The site on this DUF4304 domain-containing protein from Thermoactinomycetaceae poses a mixed chemical problem. Its strands carry hydrophobic and aromatic side chains interspersed with glycines, while glutamate-rich helices and a pair of arginines add charge of both signs. A binder has to cover the nonpolar surface while accommodating the charged groups nearby.

Target sequence: MDRKIKSLLQEGINLEKENVIQHFRYLLQYPFHPDTTFILLEIRGDRGIFGATITPMNGFEEQLNIDANGEDPKVGSFGFYAYEKMEQVLPPEEFEKLEEDEELVEEMDSYVKDYFVPFFQECFNKAGGKNSKLPYYLGYTNGDVYDLISERWINSLI

The starting binder is a 116-residue nanobody: QLQLVESGGGLVQAGGSMRLSCAASGTISHYDMGWHRQAPGKQRELVAKISARRTDYDDSVKGRFTISRDNTKNTVYLQMNSLKVEDTAVYYCAALNPFDKDDDYWGQGTQVTVSS

Predicted structure:
Amino acid sequence: MDRKIKSLLQEGINLEKENVIQHFRYLLQYPFHPDTTFILLEIRGDRGIFGATITPMNGFEEQLNIDANGEDPKVGSFGFYAYEKMEQVLPPEEFEKLEEDEELVEEMDSYVKDYFVPFFQECFNKAGGKNSKLPYYLGYTNGDVYDLISERWINSLI
Amino acid sequence: QLQLVESGGGLVQAGGSMRLSCAASGTISHYDMGWHRQAPGKQRELVAKISARRTDYDDSVKGRFTISRDNTKNTVYLQMNSLKVEDTAVYYCAALNPFDKDDDYWGQGTQVTVSS
């Protein structure tokens, strides 16, 4: 995949950088239920539209549907249009051809999913997340899990 | 927190054209943006939606209406051509989050009246 396309995909994701940093700051002060053992950011999406759902967990088998106050967790989500910069800077006909190429779309989407690791890591660190007592994990649909505190992939085998 | 404000509605003769605009208070690029309409005594119905560059239209407006968006201006448009009396309705802009249904937003609506 072309280096220019990779750069434009990163730029598209980075449009949300300040929003993501501020949302992490909010989460780091949020009154999660005391049984919470980690926060899961589950990466979803394809064809340039991506998001991360945010779920307080008690082990990988239990989603917590209440916060420390007994109310539904007000945790929000993250949203991205990874193709936004390509759409802005490429000629419309060129961008349309990229979107019609199913193999290239799969490669671009795979690249974006990989890029979310350094992207969320940077945002998490800038928000002060390394001082959190709760682990924050990036979860992928294939079962891979990345720990933003230890900066390591973990065996998610449960 | 996202606010949506429609404009461009009004009175138009059958066969005429009109362009609606929806100005958003923030980033819209990752939302499914859409136009819905509600005629008197009817339920609100989807007219057109756009996700990234992919568009979808109700059969009653295909070939006549075009949805588009400008993410740099946080604005969505509905170009309506060959208008019919049955297109008369209040038109609502919507921003629907595909990943979080509690993060959906609606405008206040703009009246479109098509006279014969």
């Amino acid at each position: 995949m072309d280096r220019k396309i990779k750069s434009l995909l990163q730029e598209g994701i980075n449009l949300e950088k300040e929003n993501v940093i501020q949302h992490f700051r909010y989460l780091l002060q949020y009154p999660f239920h005391p049984d919470t053992t980690f926060i899961l950011l589950e990466i979803r999406g394809d064809r340039g539209i991506f998001g991360a759902t945010i779920t307080p967990m008690n082990g990988f088998e239990e989603q917590l549907n209440i916060d420390a106050n007994g109310e539904d967790p007000k945790v929000g989500s993250f949203g991205f249009y990874a193709y936004e910069k390509m759409e802005q800077v490429l000629p419309p006909e060129e961008f349309e051809k990229l979107e019609e190429d199913e193999e290239l779309v799969e490669e671009m989407d795979s690249y974006v999913k990989d890029y979310f690791v350094p992207f969320f890591q940077e945002c998490f660190n800038k928000a002060g997340g390394k001082n959190s007592k709760l682990p924050y994990y990036l979860g992928y649909t294939n079962g891979d899990v990345y720990d933003l505190i230890s900066e390591r992939w973990i065996n998610s085998l449960i | 927190q996202l606010q949506l404000v429609e404009s461009g509605g009004g009175l138009v003769q059958a066969g005429g054209s009109m362009r609606l605009s929806c100005a958003a208070s923030g980033t819209i690029s990752h939302y499914d943006m859409g136009w819905h309409r509600q005629a008197p005594g009817k339920q609100r119905e989807l007219v057109a939606k756009i996700s990234a560059r992919r568009t979808d239209y109700d059969d009653s407006v295909k070939g006549r209406f075009t949805i588009s968006r400008d993410n740099t201006k946080n604005t969505v448009y509905l170009q309506m051509n060959s208008l019919k009396v049955e297109d008369t309705a209040v038109y609502y802009c919507a921003a629907l989050n595909p990943f979080d249904k509690d993060d959906d937003y609606w405008g206040q609506g703009t009246q479109v009246t098509v006279s014969s």

All structures and binding outcomes here come from computation, and none is measured. Residues are numbered sequentially along each chain, without an antibody numbering scheme.

## Trial 1: His30Tyr

Binder His30, in CDR1, rests against target Gly79 and Phe80. Once His30Tyr is made, the predicted interaction with the target is severely undermined. The variant has no reliable bound pose, so its contacts cannot be read. The larger ring may be hard to accommodate in this version of the binder. The starting design remains the current lead.

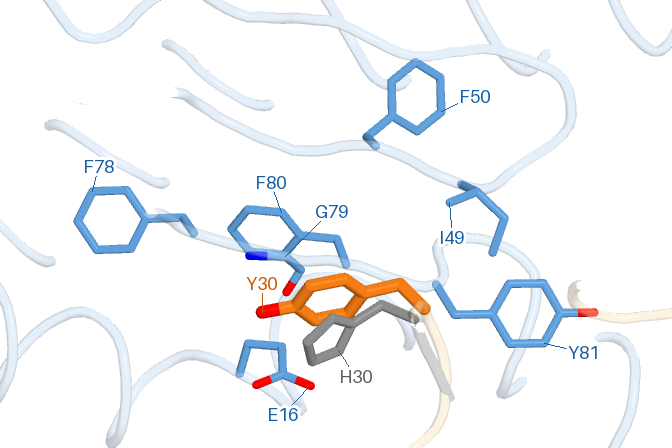
His30Tyr laid onto the earlier design's pose near target Gly79, Phe80 and Tyr81, with the old side chain gray, the new one orange and target residues blue. These views use one predicted model apiece and draw its polar contacts as dashes; the text goes by what most predictions agree on, which may be fewer bonds.

## Trial 2: Asp100Pro

In CDR3, binder Asp100 only grazes the target loop residues Gly76 and Ser77. If Asp100Pro is tested, it is expected to come out far behind the current lead. No convincing complex forms in the model. Because the aspartate contributes little contact, the likely cause is the backbone: proline restricts its angles and removes its amide hydrogen, right beside binder Phe99. The mutation is dropped.

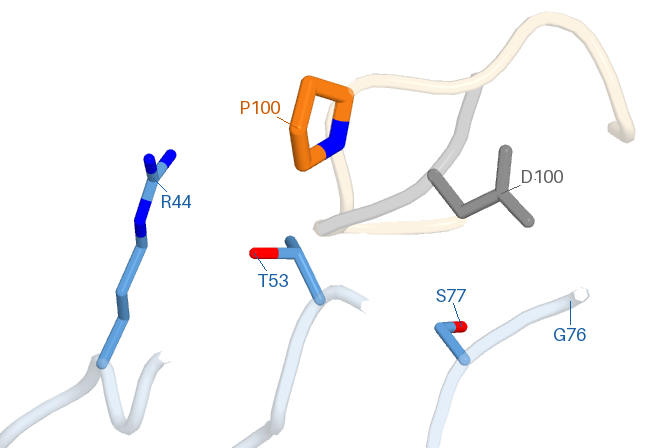
Asp100Pro laid onto the earlier design's pose, with target Arg44, Thr53, Gly76 and Ser77.

## Trial 3: Asp102Gly

Binder Asp102, also in CDR3, has no lasting contact with the target. Should Asp102Gly be made, recognition of the target is predicted to improve. The glycine makes no steady contact either, so any benefit appears indirect. Removing a negative charge from an aspartate-rich loop may ease the approach to an acidic target. This variant becomes the current lead.

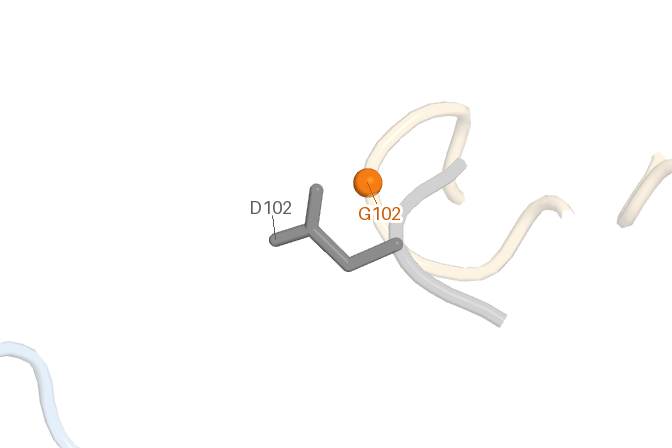
Asp102Gly, with no target residue close enough to be drawn.

## Trial 4: Ser51Leu

Binder Ser51 sits in CDR2 without steadily engaging the target. Engineered into the current lead, the Ser51Leu mutation tightens predicted binding. The leucine packs against Ile49 on a target strand. Both side chains are branched hydrocarbons, and the pairing probably buries nonpolar surface that a short, polar serine cannot cover. The current lead now carries Leu51 and Gly102.

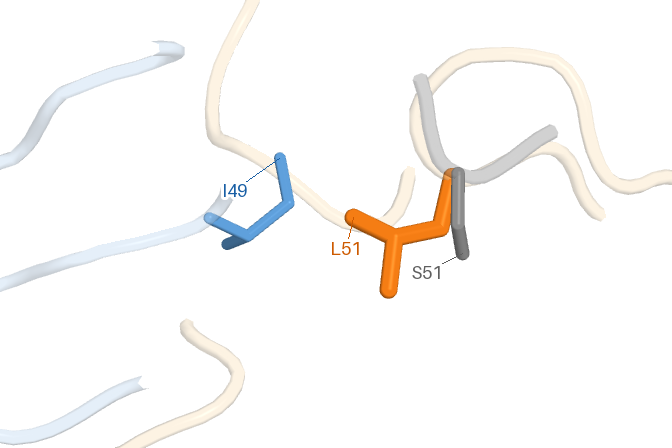
Ser51Leu beside target Ile49.

## Trial 5: Lys101Pro

Binder Lys101 is a CDR3 residue with no stable partner on the target. Against the current lead, Lys101Pro likely ties on computed binding. The proline also stays clear of the target. The loop seems to accept a constrained backbone here more readily than at position 100, and the lysine's charge appears dispensable. The current lead is unchanged.

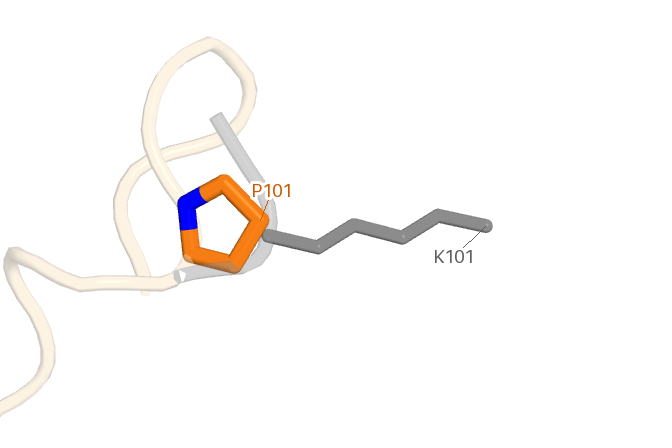
Lys101Pro, with no target residue within drawing range.

## Trial 6: His30Tyr

His30Tyr is now made in the binder carrying Leu51 and Gly102, where His30 still lies on target Gly79 and Phe80. In simulations of the complex, the variant binds far less favorably than the current lead. Again it cannot be placed on the target with confidence. The two adopted mutations evidently do not relieve whatever difficulty the tyrosine creates, and the variant is set aside.

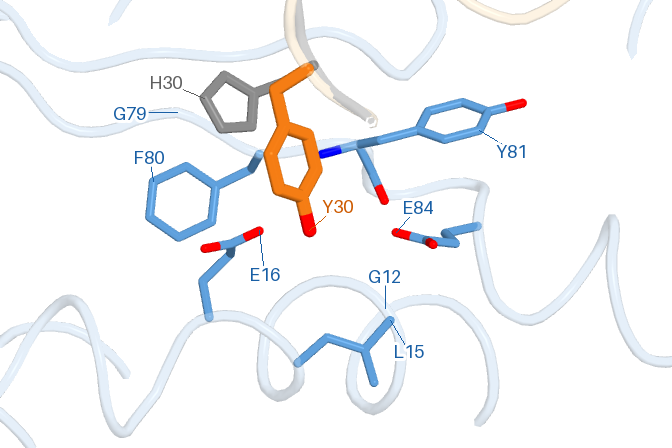
His30Tyr laid onto the earlier design's pose, with target residues including Glu16, Gly79, Phe80 and Tyr81.

## Trial 7: His30Tyr and Lys101Pro

This trial pairs His30Tyr in CDR1 with Lys101Pro in CDR3. The histidine contacts target Gly79 and Phe80, while the lysine has no steady contact. Once both mutations are made, the modelled interaction with the target is strengthened.

Binder Tyr30 lies on the same two target residues, and Pro101 stays off the target. Elsewhere, binder Phe99 trades its contact with target Gly45 for one with Gly79, and binder Asp103 loses a hydrogen bond to target Ser77. In this same background the proline alone is neutral and the tyrosine alone is very harmful, so the gain belongs to the pair. Proline may hold CDR3 in a shape that lets both aromatic rings settle around target Gly79. Both mutations join the current lead.

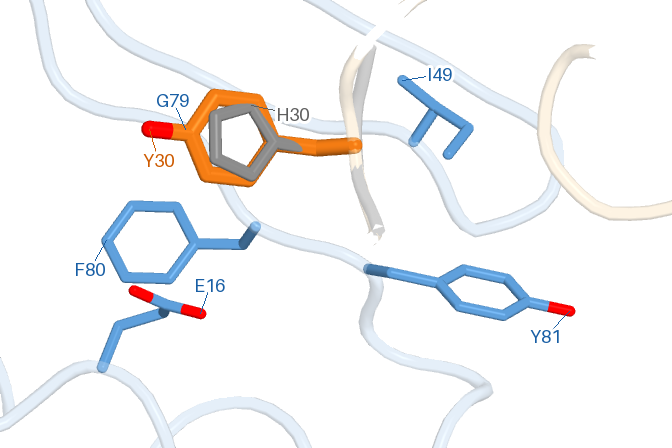
His30Tyr with target Glu16, Ile49, Gly79, Phe80 and Tyr81.

## Trial 8: Ala52Gly

Binder Ala52, in CDR2, packs against target Ile49 and Tyr81. If Ala52Gly is tested, it is predicted to come out about level with the current lead. Glycine only brushes those residues. However, binder Arg53 gains a salt bridge to target Glu87 and packing against Glu99, and binder Asn71 gains a hydrogen bond to target Glu84. These may offset the missing methyl group. The current lead keeps Ala52.

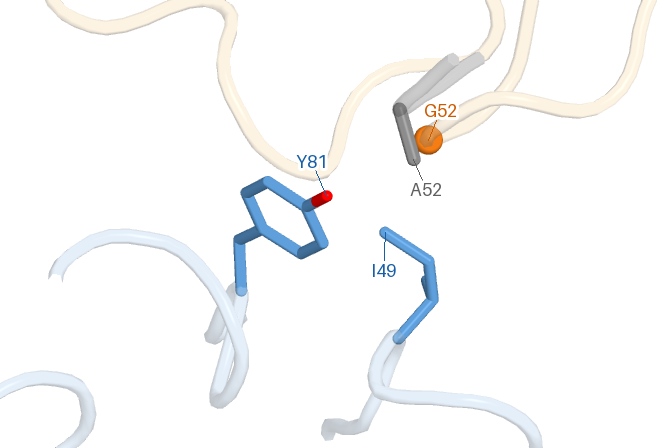
Ala52Gly beside target Ile49 and Tyr81.

## Trial 9: Tyr30Arg

The ring of binder Tyr30 lies against target Gly79 and Phe80. Should Tyr30Arg be made, recognition of the target is expected to deteriorate sharply. Arginine keeps both contacts and adds a salt bridge to target Glu16, while binder Phe99 shifts from target Gly79 back to Gly45. The new ion pair probably cannot repay the loss of a flat ring on the strand and the accompanying change in CDR3 packing. Tyr30 stays.

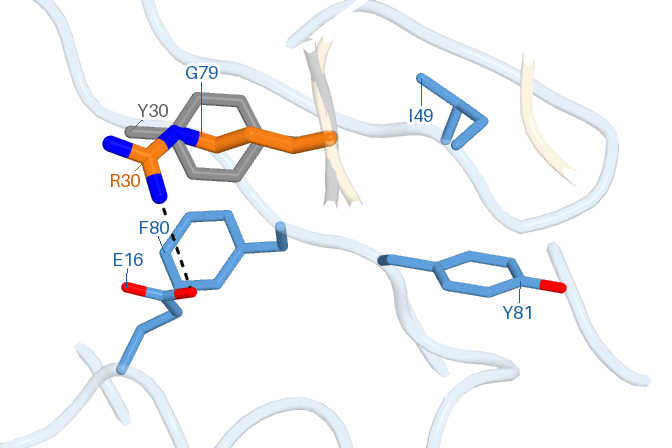
Tyr30Arg with target Glu16, Ile49, Gly79, Phe80 and Tyr81.

## Trial 10: Thr27Tyr

In the current lead, Thr27 of CDR1 makes only glancing contact with Glu16 on a target helix. The Thr27Tyr mutation greatly loosens predicted binding. The tyrosine reaches target Asn19, a contact that does not explain the loss. One possibility is that replacing a small, branched residue with a bulky ring disturbs the shape of CDR1. Thr27 is retained.

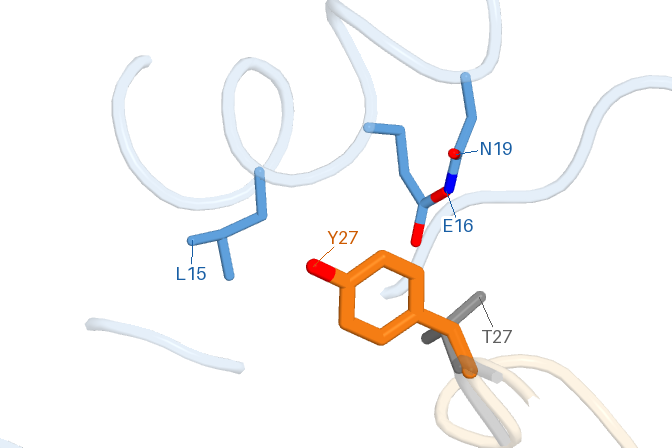
Thr27Tyr near target Leu15, Glu16 and Asn19.

## Trial 11: Ser29Asp and Phe99Ser

Binder Ser29, in CDR1, touches target Tyr81 and hydrogen-bonds to Glu84. Binder Phe99, in CDR3, sits among target Arg44, Ile49, Phe50, Gly51 and Gly79. Against the current lead, Ser29Asp with Phe99Ser likely loses on computed binding, by a wide margin. No dependable pose emerges. The aspartate could repel target Glu84, and the serine gives up a large nonpolar surface, but this trial cannot apportion the blame. Neither is kept.

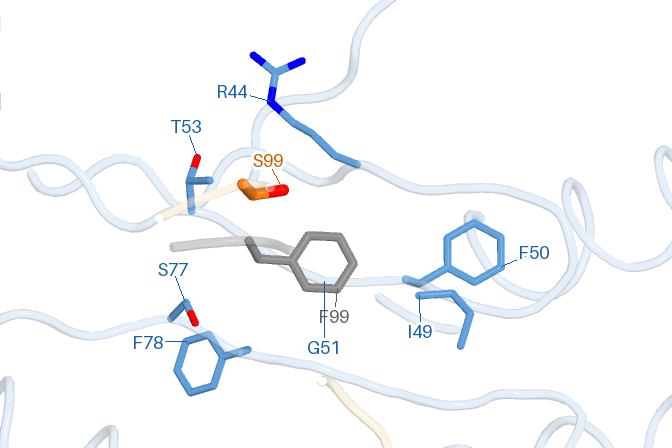
Phe99Ser in the double variant, laid onto the earlier design's pose near target Arg44, Ile49, Phe50 and Gly51.

## Trial 12: Phe99Ser

Here Phe99Ser is made alone, at the binder ring that contacts target Arg44, Ile49, Phe50, Gly51 and Gly79. In simulations of the complex, this variant binds much less favorably than the current lead, and it finds no well-defined position on the target. The target's glycines probably leave room for a ring to lie close to the strands, a space serine cannot fill. This mutation suffices for a loss like that of the preceding pair, leaving the effect of Ser29Asp unknown. Phe99 stays.

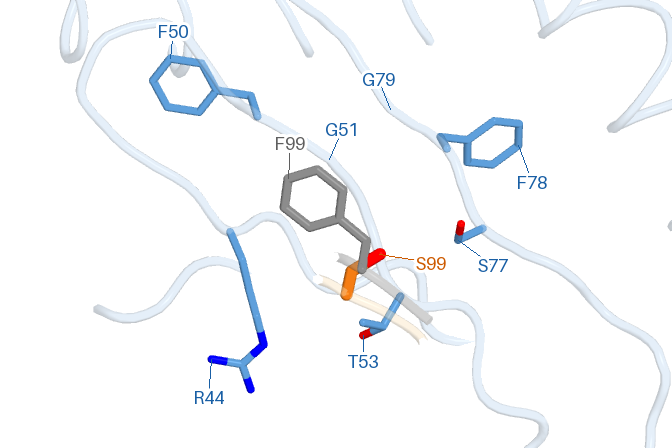
Phe99Ser laid onto the earlier design's pose near target Arg44, Phe50, Gly51 and Gly79.

## Trial 13: Gly102Arg

Binder Gly102 has no persistent contact with the target. Once Gly102Arg is made, the predicted interaction is preserved much as in the current lead. The arginine just reaches target Pro73, and binder framework residue Arg69 gains a salt bridge to target Glu87. Since a long cation serves about as well as glycine, the gain in trial 3 more plausibly reflects removal of aspartate than added flexibility. The current lead keeps Gly102.

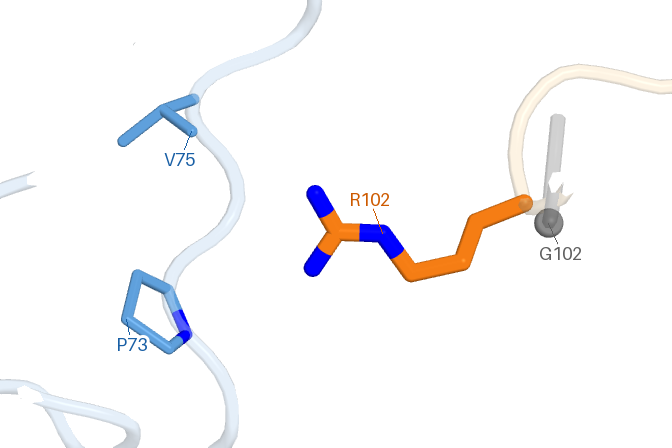
Gly102Arg near target Pro73 and Val75.

## Trial 14: Ser29Lys

Binder Ser29 lies against target Tyr81 and forms a hydrogen bond with Glu84. If Ser29Lys is tested, it is expected to come out roughly level with the current lead. Lysine packs against target Glu16, Tyr81 and Glu84, forming salt bridges with both glutamates. Binder Tyr30, Arg53 and Arg54 also gain interactions with target Ile49, Glu87 and Arg47, respectively. The cost of dehydrating charges and ordering a flexible side chain may cancel the benefit. Ser29 is retained.

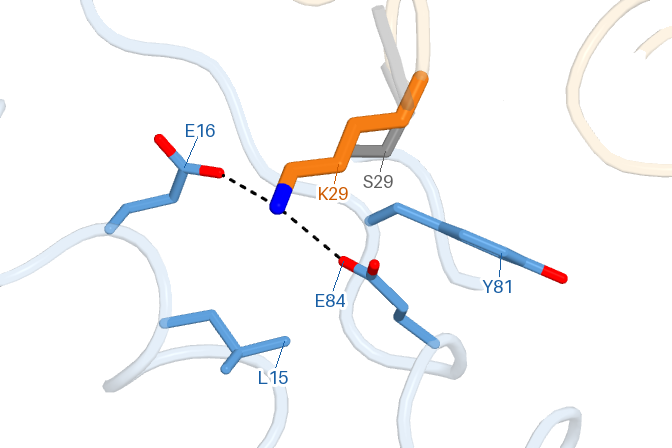
Ser29Lys with target Leu15, Glu16, Tyr81 and Glu84.

## Trial 15: Thr55Ala and Gly102Arg

Neither Thr55 in the binder's CDR2 nor Gly102 in its CDR3 steadily touches the target. Should Thr55Ala and Gly102Arg be made together, recognition is predicted to continue essentially unaltered. Ala55 remains out of contact, while Arg102 packs against target Asp72. Binder Arg53 adds a salt bridge to target Glu87, and binder Thr72 meets target Gln88. These contacts are probably too peripheral to add much, and neither mutation is carried forward.

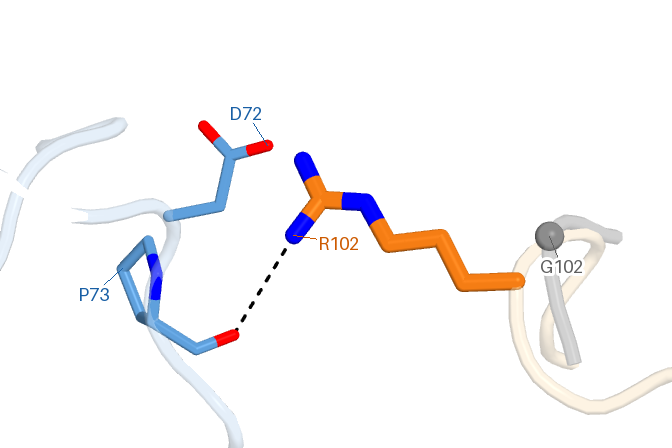
Gly102Arg in the double variant, near target Asp72 and Pro73.

## Trial 16: Arg54Gln

Binder Arg54, in CDR2, sits near the target loop residue Arg47, bringing two positive charges together. Engineered into the current lead, the Arg54Gln mutation markedly loosens modelled binding. Glutamine makes only slight contact with target Arg47, and binder Phe99 loses its packing on target Gly79, as in trial 9. The local contacts do not explain why removing an apparent repulsion costs so much. Arginine may support the loop's shape or provide longer-range attraction to the acidic target. Arg54 stays.

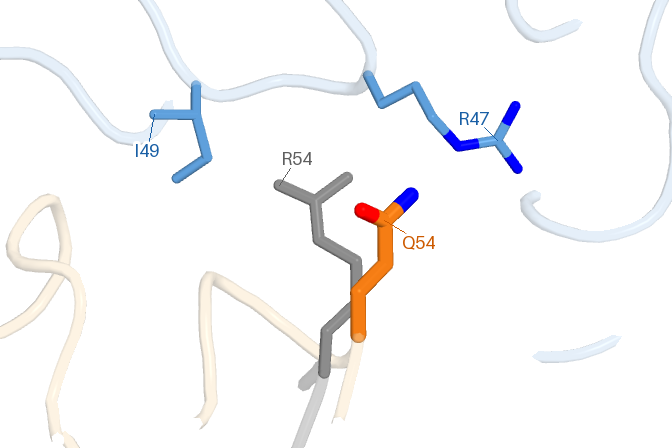
Arg54Gln near target Arg47 and Ile49.

## Trial 17: Tyr31Met and Ala52Gly

Binder Tyr31, in CDR1, has no regular target contact, whereas binder Ala52 rests on target Ile49 and Tyr81. Against the current lead, Tyr31Met with Ala52Gly likely ties on predicted binding. Met31 stays out of the interface, and Gly52 only skims the alanine's former partners. Binder Arg53, Arg69 and Asn71 gain interactions with target Glu99, Glu87 and Glu84, respectively. The resemblance to trial 8 suggests that Tyr31Met has little effect here. The current lead is unchanged.

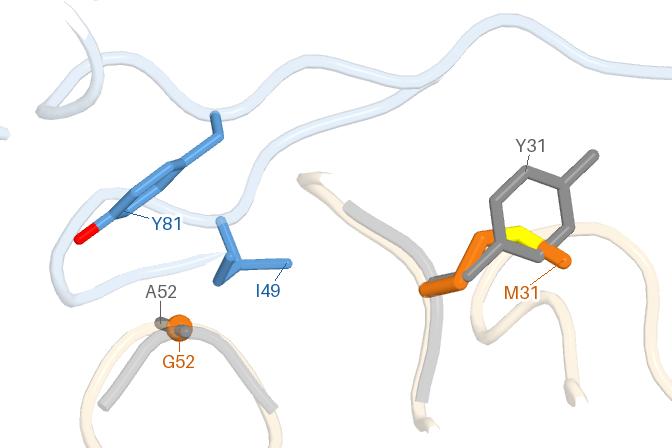
Ala52Gly and Tyr31Met, with target Ile49 and Tyr81.

## Trial 18: Asp100Leu

Binder Asp100 lightly touches target Gly76 and Ser77. In simulations of the complex, the Asp100Leu variant binds about as favorably as the current lead. Leucine packs against target Gly76 with no evident benefit. The carboxylate thus seems unnecessary, which supports a backbone explanation for the proline result in trial 2, although that trial uses a different background. Asp100 is retained.

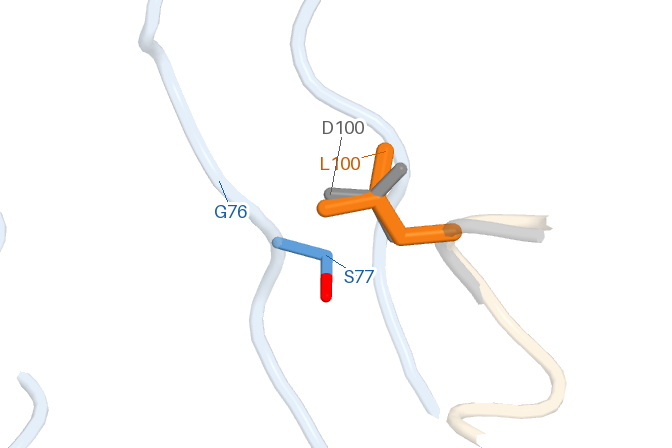
Asp100Leu beside target Gly76 and Ser77.

## The final design

The best design overall is the variant from trial 7, carrying His30Tyr, Ser51Leu, Lys101Pro and Asp102Gly. Its predicted binding is far better than that of the starting design, and its interface is modelled with confidence.

Final sequence: QLQLVESGGGLVQAGGSMRLSCAASGTISYYDMGWHRQAPGKQRELVAKILARRTDYDDSVKGRFTISRDNTKNTVYLQMNSLKVEDTAVYYCAALNPFDPGDDYWGQGTQVTVSS

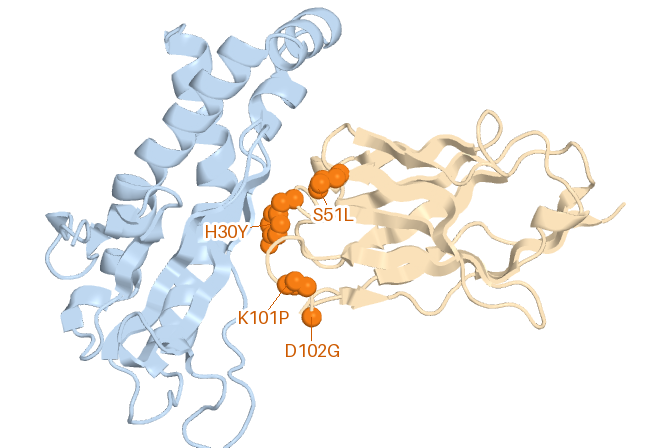
The whole final complex, with the target pale blue, the binder pale orange and the side chains that differ from the start as orange spheres.

## What this target wants from a binder

The predictions favor aromatic and nonpolar side chains over the target's strands. Binder Phe99 covers target Arg44, Ile49, Phe50, Gly51 and Gly79, and binder Leu51 adds aliphatic packing on target Ile49. Binder Tyr30 lies on target Gly79 and Phe80, but among these variants it is favored only together with Pro101 in CDR3. At binder position 52, either alanine or glycine fits beside target Ile49 and Tyr81.

Polar contacts surround this core. Binder Ser29 hydrogen-bonds to target Glu84, binder Arg53 forms a salt bridge with target Glu99, and binder Asn97 hydrogen-bonds to target Ser77, though the last two positions are never varied. The predictions accept lysine at binder position 29, prefer glycine or arginine to aspartate at 102, and favor keeping Arg54 despite the like charge nearby.

In the binder, they argue against serine at 99, proline at 100, a bulky ring at 27, arginine at 30 and glutamine at 54. Extra salt bridges at the rim bring no clear predicted gain, so the favored designs are those that preserve the packing on the strands and the loop residues that appear to support it.